# Antibody variants against a polyketide cyclase

Target, a polyketide cyclase from Pseudomonadota: MSKAYYSAVLNSPVDHVWNLIRDFNDYPKYIDGVSESRIEDDKRGDETGAVRRFCYGGTWIRQRLTTHSDDRHSFSYAGMDKFPYPMEAERVPAAIDYSGTLNLAPVTEGNLTFVEWFVEFDCPSEDVAPWHDLLMQLIPQWVGSLGRAAEAR

Starting antibody Fv, numbered sequentially along each chain: VH: EVQLVESGGALVQPGRSLRLSCAASGFKVSYYPMHWVRQAPGKGLEWVSGIKAILGKTGYADSVKGRFTISRDNAKNSLYLQVNSLRAEDTALYYCVKQIPSSYDSDNYGKALEYWGQGTLVTVSS VL: DIVMTQFPLSLPVTPGEPASISCRSSQSLVYYDGINLLDWYLQKPGQSPQLLIYLASKRFSGVPDRFSGSGSGTDFTLKISRVEAEDVGVYYCMQSILGYTFGQGTRLEIK

In silico complex, binder last:
């Protein structure tokens, strides 16, 4: 199990950032590249077991909410399908099984938010580097997008 | 409604450069893979270049590598093709193309070319 | 590079008759989960190309039932069960497993 980890400080209060992300179905509101999302199983977006189906970069993806805590300002999710490597390469890395976690904490100085977002994934050892490199390009964009959405709202 | 409107095609001498533009509406250009495909007069289709959604990684046909550059401007919702060192064989109608959405949770892993513009004509003649 | 070869290159037909177009690739087009990355396009006279069939056999939205695609690996077929006048044009196959490559085209004409 390999891990791609990113963290930053967002220029918004923690409760504001949490209210933006706490509904699992609100992905399009804060991630550039997500054009549409819906919950498939009549669960609420804060209810463990909820499944979101969303379109990211022109690809429909399903993820299941695996943990959710308003008290900890935290949620985790798991991909319901293997995720194929989306870039061309001379040797295409294997599709991955993956999970993600977002954690927020208050930065009391300045009333800001510490955010960490990491993705854990499983693939053959020769594919770890290309997957890690790709995720380390994507996750900072996701965090940057969240920061911009929080400032706009 | 998806619309793709190309412009910038012209009659030029060999060795010159042009910038082709594609104004997109009905979707965000950075959210989907986008392509340029060309068709020489009376000939078949030839893929020229593509740019991936989100991170914008680019790809080129061997016939244009080093001479052509694909890019996008997300603020203007536009796709571009800078065509340098033009040759007679680059004479063609150049189409802007949007790729079909794919789906990992069904049998739809497609990379099909869903929406095509009307094209902009580049003629390279001395 | 993957070479895509269509045949026939010219296909005269009488309205109401079936038509069949073949496409061969120099390499397998099989992707994850056995999916074939082979598509079919129609370019009607004076128009831009339009998607007909994707993933070898799936009809794109609005494409009539008389169009069907089949095949796997390196050999693919587009069939029109009863040709109509509006089906006139040039048909292209395209692979997308390694870059993007079109076949040469098959011109379907009314006799």
């Amino acid at each position: 199990m390999s891990k791609a980890y990113y963290s930053a400080v967002l220029n918004s209060p923690v409760d504001h950032v949490w209210n933006l992300i706490r509904d699992f179905n609100d992905y399009p509101k804060y991630i550039d590249g997500v054009s549409e999302s819906r919950i498939e199983d009549d669960k609420r977006g804060d209810e463990t077991g909820a499944v979101r189906r969303f379109c990211y970069g022109g690809t429909w993806i399903r993820q299941r909410l695996t943990t959710h805590s308003d008290d900890r300002h935290s949620f985790s999710y798991a991909g319901m399908d293997k995720f194929p490597y989306p870039m061309e390469a001379e040797r295409v890395p294997a599709a991955i099984d993956y999970s993600g976690t977002l954690n927020l904490a208050p930065v009391t100085e300045g009333n800001l938010t510490f955010v960490e977002w990491f993705v854990e994934f499983d693939c053959p050892s020769e594919d770890v580097a290309p997957w890690h490199d790709l995720l380390m390009q994507l996750i900072p964009q996701w965090v940057g997008s969240l920061g911009r959405a929080a400032e706009a709202r | 409604e998806v619309q793709l409107v190309e412009s910038g095609g012209a009659l030029v001498q060999p060795g010159r450069s042009l910038r082709l533009s594609c104004a997109a509406s009905g979707f965000k250009v950075s959210y989907y893979p986008m392509h340029w495909v060309r068709q020489a007069p009376g000939k078949g289709l030839e893929w020229v270049s593509g740019i991936k959604a989100i991170l914008g990684k680019t790809g080129y046909a061997d016939s244009v590598k080093g001479r052509f550059t694909i890019s996008r401007d997300n603020a203007k919702n536009s796709l571009y093709l800078q065509v340098n060192s033009l040759r007679a064989e680059d004479t063609a109608l150049y189409y802007c193309v949007k790729q079909i959405p794919s789906s990992y949770d069904s049998d739809n892993y497609g990379k099909a070319l869903e929406y095509w513009g009307q094209g902009t004509l580049v003629t390279v003649s001395s | 590079d993957i070479v895509m070869t269509q045949f026939p290159l010219s296909l005269p037909v009488t309205p109401g008759e079936p038509a069949s177009i073949s496409c061969r690739s120099s390499q397998s087009l099989v992707y994850y989960d056995g999916i074939n990355l082979l598509d079919w396009y129609l370019q009607k006279p004076g128009q831009s190309p339009q998607l007909l069939i994707y993933l070898a056999s799936k009809r794109f939205s609005g494409v009539p039932d008389r169009f069907s695609g089949s095949g796997s690996g390196t050999d693919f077929t587009l069939k029109i069960s009863r040709v109509e006048a509006e089906d006139v044009g040039v048909y292209y196959c395209m692979q997308s497993i390694l870059g993007y490559t079109f076949g040469q085209g098959t011109r379907l004409e009314i006799k």

All structures and outcomes here were predicted by computation and judged at the interface, not measured.

## Heavy-chain p.Tyr31Asp + p.Lys57Arg + p.Ser103Tyr

Heavy-chain Tyr31, in CDR-H1, lay against target Asp32, Gly33 and Ser35. Lys57 touched target Met87, and Ser103 hydrogen-bonded to target Arg53.

The variant ranked far below the starting design. Arg57 still reached Met87, but Asp31 kept only a backbone bond to target Gly58, and Tyr103 traded the Arg53 bond for contact with target Trp60. Both losses probably mattered.

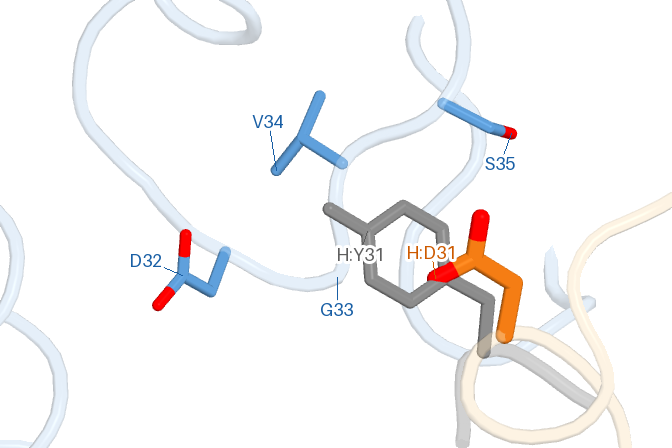
Heavy-chain p.Tyr31Asp beside target Asp32, Gly33 and Ser35, with the old side chain gray, the new one orange and target residues blue. Here and below, any dashes link polar atoms that lie close in one sampled model; the text follows the consensus of the predictions, so the two can differ.

## Heavy-chain p.Tyr31Asp + p.Asp105Glu

The same Tyr31 mutation was paired with one in CDR-H3, where Asp105 formed salt bridges to target Arg53 and Arg62.

This pair ranked lower. Glu105 bridged only Arg62 here, and Asp31 again lost the ring's contacts. A carboxylate likely made a poor neighbor for the target's acidic Asp32.

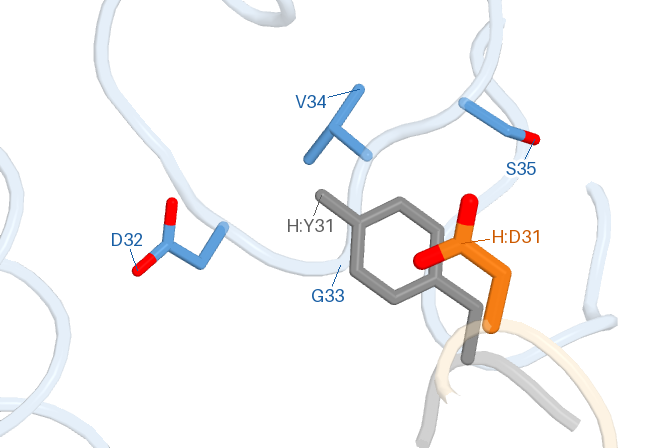
Heavy-chain p.Tyr31Asp near target Asp32 through Ser35.

## Heavy-chain p.Tyr31Asn + p.Lys52Met + p.Ala53Asn; light-chain p.Tyr32Ile

Besides heavy-chain Tyr31, these replaced CDR-H2 Lys52 and Ala53, which touched target Met87 and Gly57 respectively, and light-chain Tyr32, which rested on target Pro84 and Ala95.

The ranking fell steeply, and the pose shifted. Asn53 gained hydrogen bonds to target Gly57 and Thr59, but Asn31 and Ile32 only grazed the target. Losing two aromatic surfaces plausibly outweighed the new bonds.

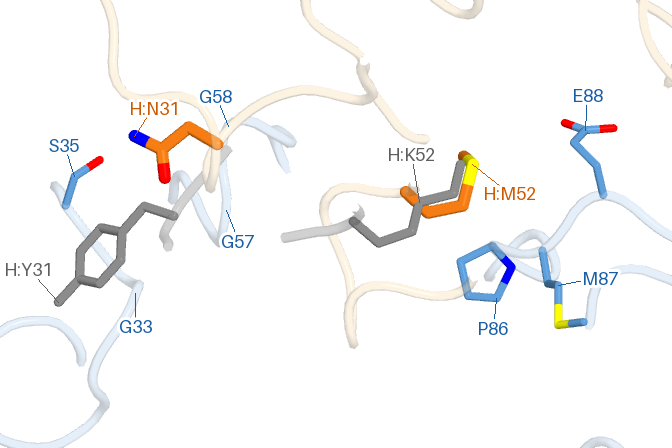
Heavy-chain p.Tyr31Asn + p.Lys52Met with target Gly33, Ser35, Pro86 and Met87.

## Heavy-chain p.Leu55Phe + p.Pro101Ile; light-chain p.Tyr32Phe

Heavy-chain Leu55 met a target helix at Gln137 and Leu138, and Pro101 brushed target Gly58 and Trp60. Light-chain Tyr32 covered target Pro84.

The variant ranked far lower and could not be placed reliably, so no contacts explained the drop. Removing proline may have loosened CDR-H3, but that mutation was not isolated.

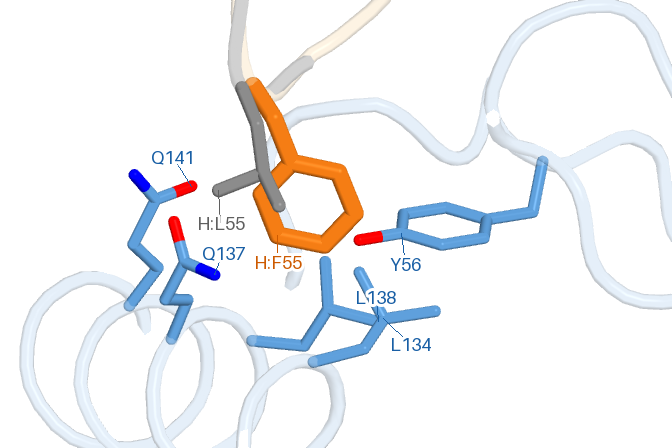
Heavy-chain p.Leu55Phe, overlaid on the earlier pose, near target Gln137 and Leu138.

## Heavy-chain p.Ser103Asp + p.Tyr104Ile + p.Asp105Glu; light-chain p.Ile97Tyr

Heavy-chain Ser103 and Asp105 engaged the target arginines, with Asp105 also near the target's acidic Glu40 and Asp81. Tyr104 lay on target Thr59, Phe83 and Pro84. Light-chain Ile97 had no steady contact.

This combination ranked higher and became the working design. Asp103 formed a salt bridge to Arg53, while Glu105 bridged both arginines and was no longer close to Asp81. Ile104 kept the tyrosine's partners and added Asp81; Tyr97 had no steady partner. Better charge pairing was a likely contributor.

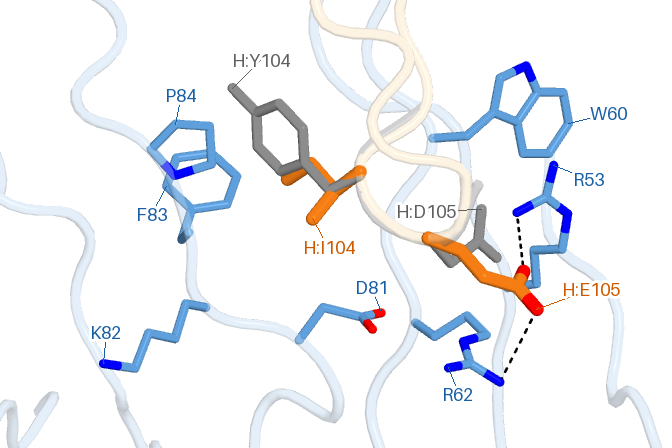
Heavy-chain p.Tyr104Ile + p.Asp105Glu among target Arg53, Arg62, Asp81, Phe83 and Pro84.

## Heavy-chain p.Tyr31Phe; light-chain p.Tyr100Thr

Heavy-chain Tyr31 still covered target Asp32, Gly33 and Ser35, whereas light-chain Tyr100 only skimmed target Glu88.

The variant ranked level with the working design, which was retained. Thr100 made no steady contact. Phe31 kept the same partners, suggesting that the ring mattered more than its hydroxyl.

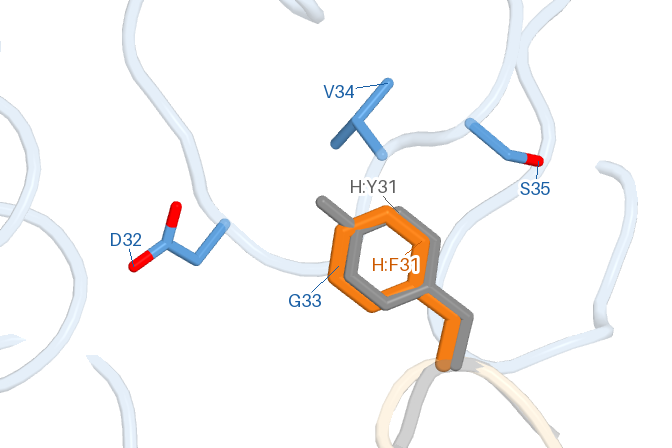
Heavy-chain p.Tyr31Phe beside target Asp32 through Ser35.

## Heavy-chain p.Tyr32Phe + p.Ser102Lys; light-chain p.Phe60Leu

Heavy-chain Tyr32 touched target Gly58. Ser102 hydrogen-bonded to target Thr59 and paired backbones with target Gly58 and Trp60. Light-chain Phe60 had no steady contact.

The ranking rose, and all three mutations were carried forward. Phe32 also reached target Ser35, and Lys102 kept the backbone pairing while lying against Thr59. With Leu60 still unengaged, this extra packing may have explained the gain.

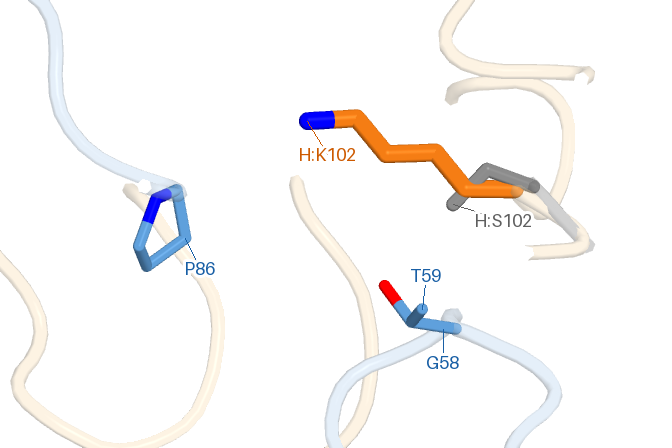
Heavy-chain p.Ser102Lys with target Gly58, Thr59 and Pro86.

## Heavy-chain p.Tyr31Phe + p.Lys52Leu + p.Tyr109Arg

Heavy-chain Tyr31 now spanned target Asp32 through Ser35 and hydrogen-bonded to the Gly33 backbone. Lys52 touched target Met87, and Tyr109 target Pro84.

This variant ranked lower. Phe31 kept its packing without the Gly33 bond, while Leu52 and Arg109 hardly reached their partners. Since Phe31 had been tolerated earlier, the looser fit around Pro84 and Met87 seemed the likelier cause.

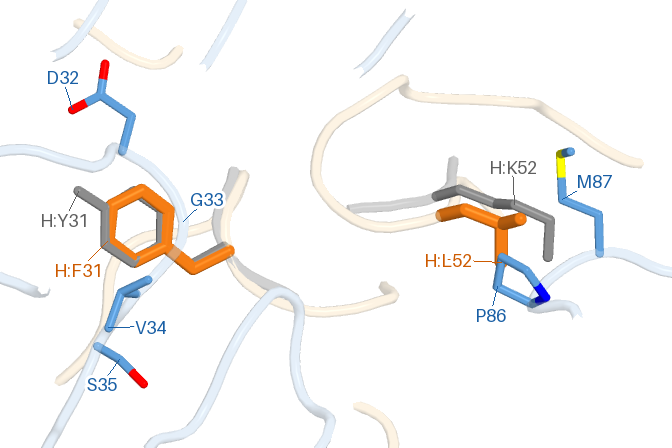
Heavy-chain p.Tyr31Phe + p.Lys52Leu with target Asp32 through Ser35, Pro86 and Met87.

## Heavy-chain p.Leu55Phe; light-chain p.Tyr100Ala

Heavy-chain Leu55 leaned on target Gln137, Leu138 and Gln141. Light-chain Tyr100 had no steady partner.

The ranking hardly moved, and neither mutation was kept. Phe55 met the same helix residues, although heavy-chain Lys52 and Lys57 left target Met87. The helix apparently accepted a larger side chain without rewarding it.

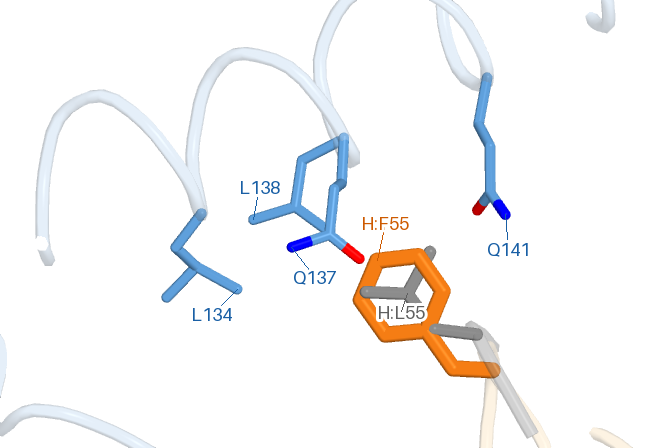
Heavy-chain p.Leu55Phe near target Gln137, Leu138 and Gln141.

## Heavy-chain p.Pro33Tyr + p.Lys57Leu + p.Asp103Tyr + p.Glu105Asp

Heavy-chain Pro33 grazed target Gly57, and Lys57 touched target Met87. Asp103 bridged target Arg53, and Glu105 both Arg53 and Arg62.

Together these ranked far lower. Leu57 and Asp105 preserved the main contacts and Tyr33 added little, but Tyr103 lost the salt bridge. That loss was the clearest suspect, though replacing proline could also have altered CDR-H1.

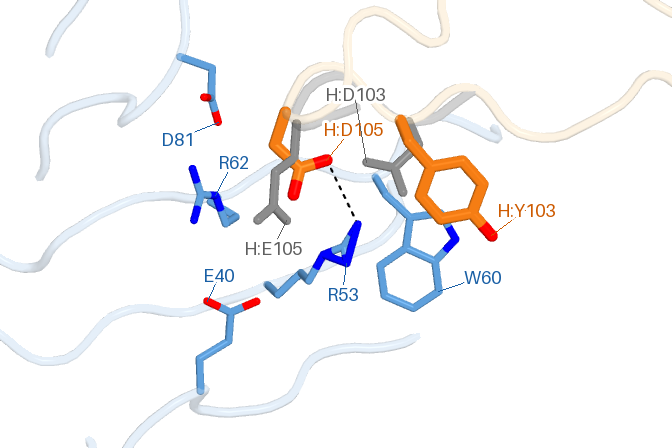
Heavy-chain p.Asp103Tyr + p.Glu105Asp near target Arg53, Trp60 and Arg62.

## Heavy-chain p.Ala53Tyr + p.Tyr109Leu

Heavy-chain Ala53 touched only target Gly57, and Tyr109 rested on target Pro84.

The pair ranked higher and entered the working design. Tyr53 spread over target Asp32, Gly33, Tyr56 and Gly57 and hydrogen-bonded to the Asp32 backbone, probably filling space that alanine had left open. Leu109 stayed on Pro84, and light-chain Tyr31 and Tyr32 gained bonds to the target Tyr85 backbone, so either mutation could have helped.

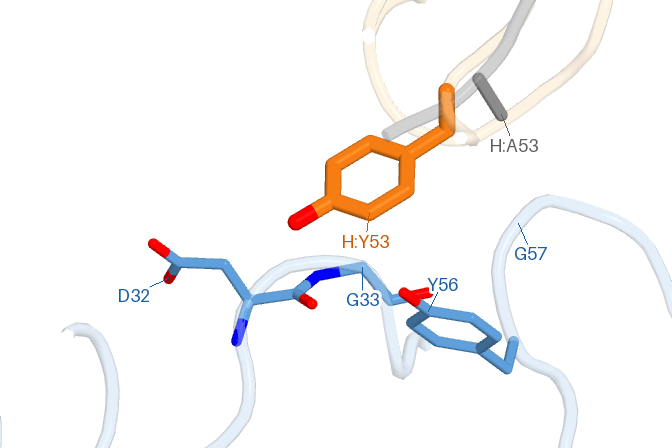
Heavy-chain p.Ala53Tyr with target Asp32, Gly33, Tyr56 and Gly57.

## Heavy-chain p.Tyr53His; light-chain p.Tyr31Phe

Heavy-chain Tyr53 occupied the site just described. Light-chain Tyr31 touched target Pro84 and Val92 and bonded to the Tyr85 backbone.

The variant ranked about the same and was not adopted. His53 reproduced the tyrosine's contacts, suggesting that another hydrogen-bonding ring could serve. Light-chain Phe31 retained only Val92, at little apparent cost.

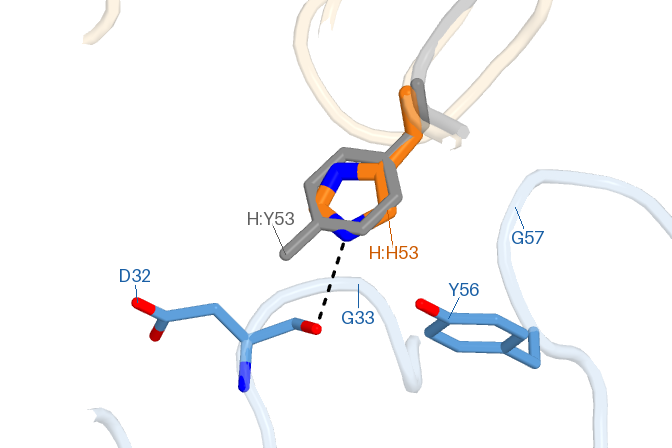
Heavy-chain p.Tyr53His with target Asp32, Gly33, Tyr56 and Gly57.

## Heavy-chain p.Ile104Tyr; light-chain p.Tyr32Ser + p.Leu37Tyr + p.Tyr97Leu

Heavy-chain Ile104 sat against target Thr59, Asp81, Phe83 and Pro84. Light-chain Tyr32 covered target Pro84, Val92, Ala94 and Ala95 and bonded to the Tyr85 and Pro93 backbones. Leu37 had no steady contact, and Tyr97 only faint ones.

The result ranked far lower. Tyr104 lost Asp81, Phe83 and its backbone bond to target Trp60, and none of the new light-chain residues held a contact. Serine was probably too small to replace the ring.

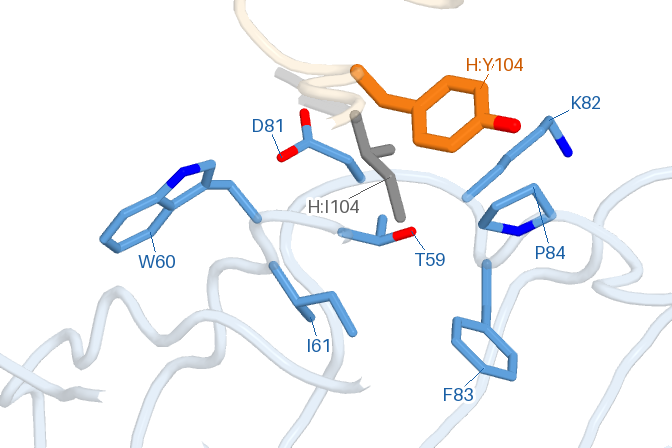
Heavy-chain p.Ile104Tyr with target Thr59, Trp60, Asp81, Phe83 and Pro84.

## Heavy-chain p.Ile54Leu + p.Asp103Asn + p.Ile104Arg; light-chain p.Tyr32Met

Heavy-chain Ile54 touched target Tyr56, Asp103 bridged target Arg53, and Ile104 and light-chain Tyr32 both lay on target Pro84.

A large drop in rank followed. Leu54 gained contacts, but neutral Asn103 lost the salt bridge, and Met32 kept only target Ala95. Arg104 merely brushed Arg53, its charge likely ill suited to a largely nonpolar patch beside target arginines.

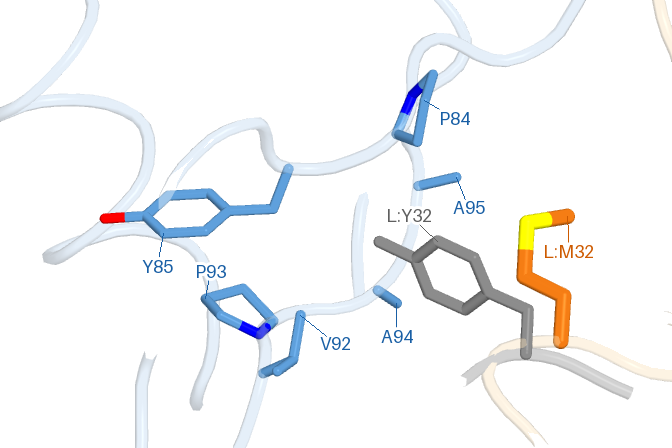
Light-chain p.Tyr32Met near target Pro84, Tyr85 and Val92 through Ala95.

## Heavy-chain p.Phe32Leu + p.Leu55Ser

Heavy-chain Phe32 touched target Ser35 and Gly58, and Leu55 target Gln137 and Leu138.

The variant ranked alongside the working design, which stayed in place. Both replacements made only glancing contact, suggesting that these side chains carried little of the interface by this stage.

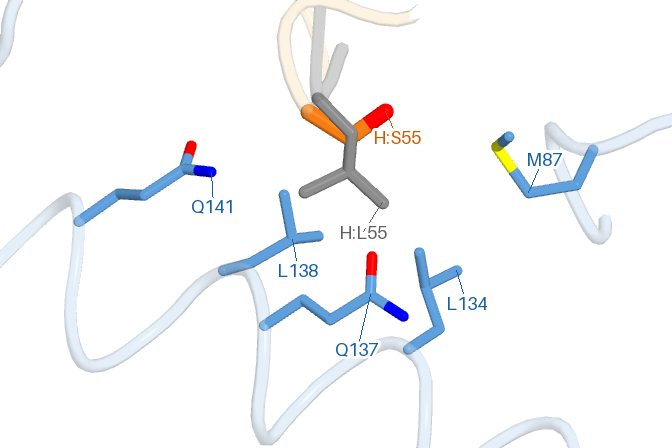
Heavy-chain p.Leu55Ser near target Met87, Gln137, Leu138 and Gln141.

## Heavy-chain p.Tyr53Ala + p.Ile104Pro; light-chain p.Tyr32Ser

Heavy-chain Tyr53 covered the site around target Gly33, Ile104 paired backbones with target Trp60, and light-chain Tyr32 lay across the target's Pro84 loop.

This variant ranked lower. Ala53 kept only target Gly57, and Ser32 had no steady contact. Pro104, lacking a backbone NH, lost the Trp60 bond, along with target Asp81 and Phe83. Each loss could have contributed.

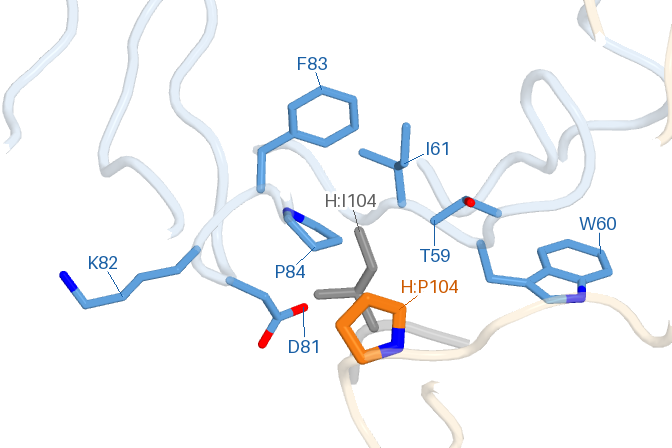
Heavy-chain p.Ile104Pro with target Thr59, Trp60, Asp81, Phe83 and Pro84.

## The final design

The best design carried heavy-chain p.Tyr32Phe + p.Ala53Tyr + p.Ser102Lys + p.Ser103Asp + p.Tyr104Ile + p.Asp105Glu + p.Tyr109Leu and light-chain p.Phe60Leu + p.Ile97Tyr. It ranked far higher than the start, with a confidently predicted interface.

Final sequence: VH: EVQLVESGGALVQPGRSLRLSCAASGFKVSYFPMHWVRQAPGKGLEWVSGIKYILGKTGYADSVKGRFTISRDNAKNSLYLQVNSLRAEDTALYYCVKQIPKDIESDNLGKALEYWGQGTLVTVSS VL: DIVMTQFPLSLPVTPGEPASISCRSSQSLVYYDGINLLDWYLQKPGQSPQLLIYLASKRLSGVPDRFSGSGSGTDFTLKISRVEAEDVGVYYCMQSYLGYTFGQGTRLEIK

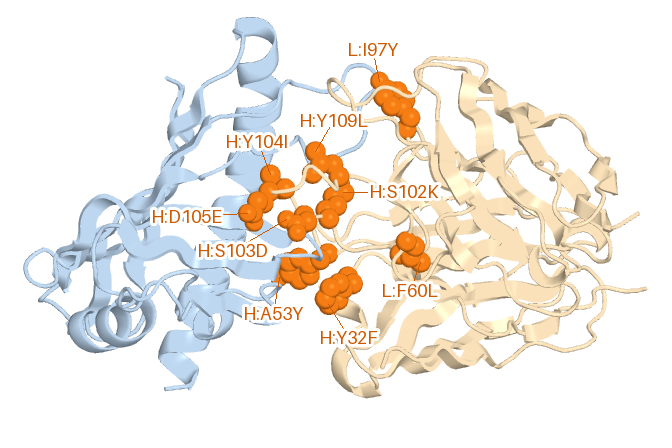
The final complex, with the target pale blue, the binder pale orange and mutated side chains as orange spheres.

## What the target wanted

The predictions favored a CDR-H3 that paired its backbone with target Gly58 and Trp60, placed acids at heavy-chain 103 and 105 against target Arg53 and Arg62, and set a nonpolar isoleucine at 104 against target Phe83 and Pro84. They also favored rings over the target loops: tyrosine or phenylalanine at heavy-chain 31, tyrosine or histidine at heavy-chain 53, and tyrosine at light-chain 32. Heavy-chain 32 and 55 and light-chain 100 appeared more forgiving.

The changes to avoid, all inferred from combined mutations, were small polar residues at heavy-chain 31, removing the acid at heavy-chain 103, arginine or proline at heavy-chain 104, and replacing light-chain Tyr32.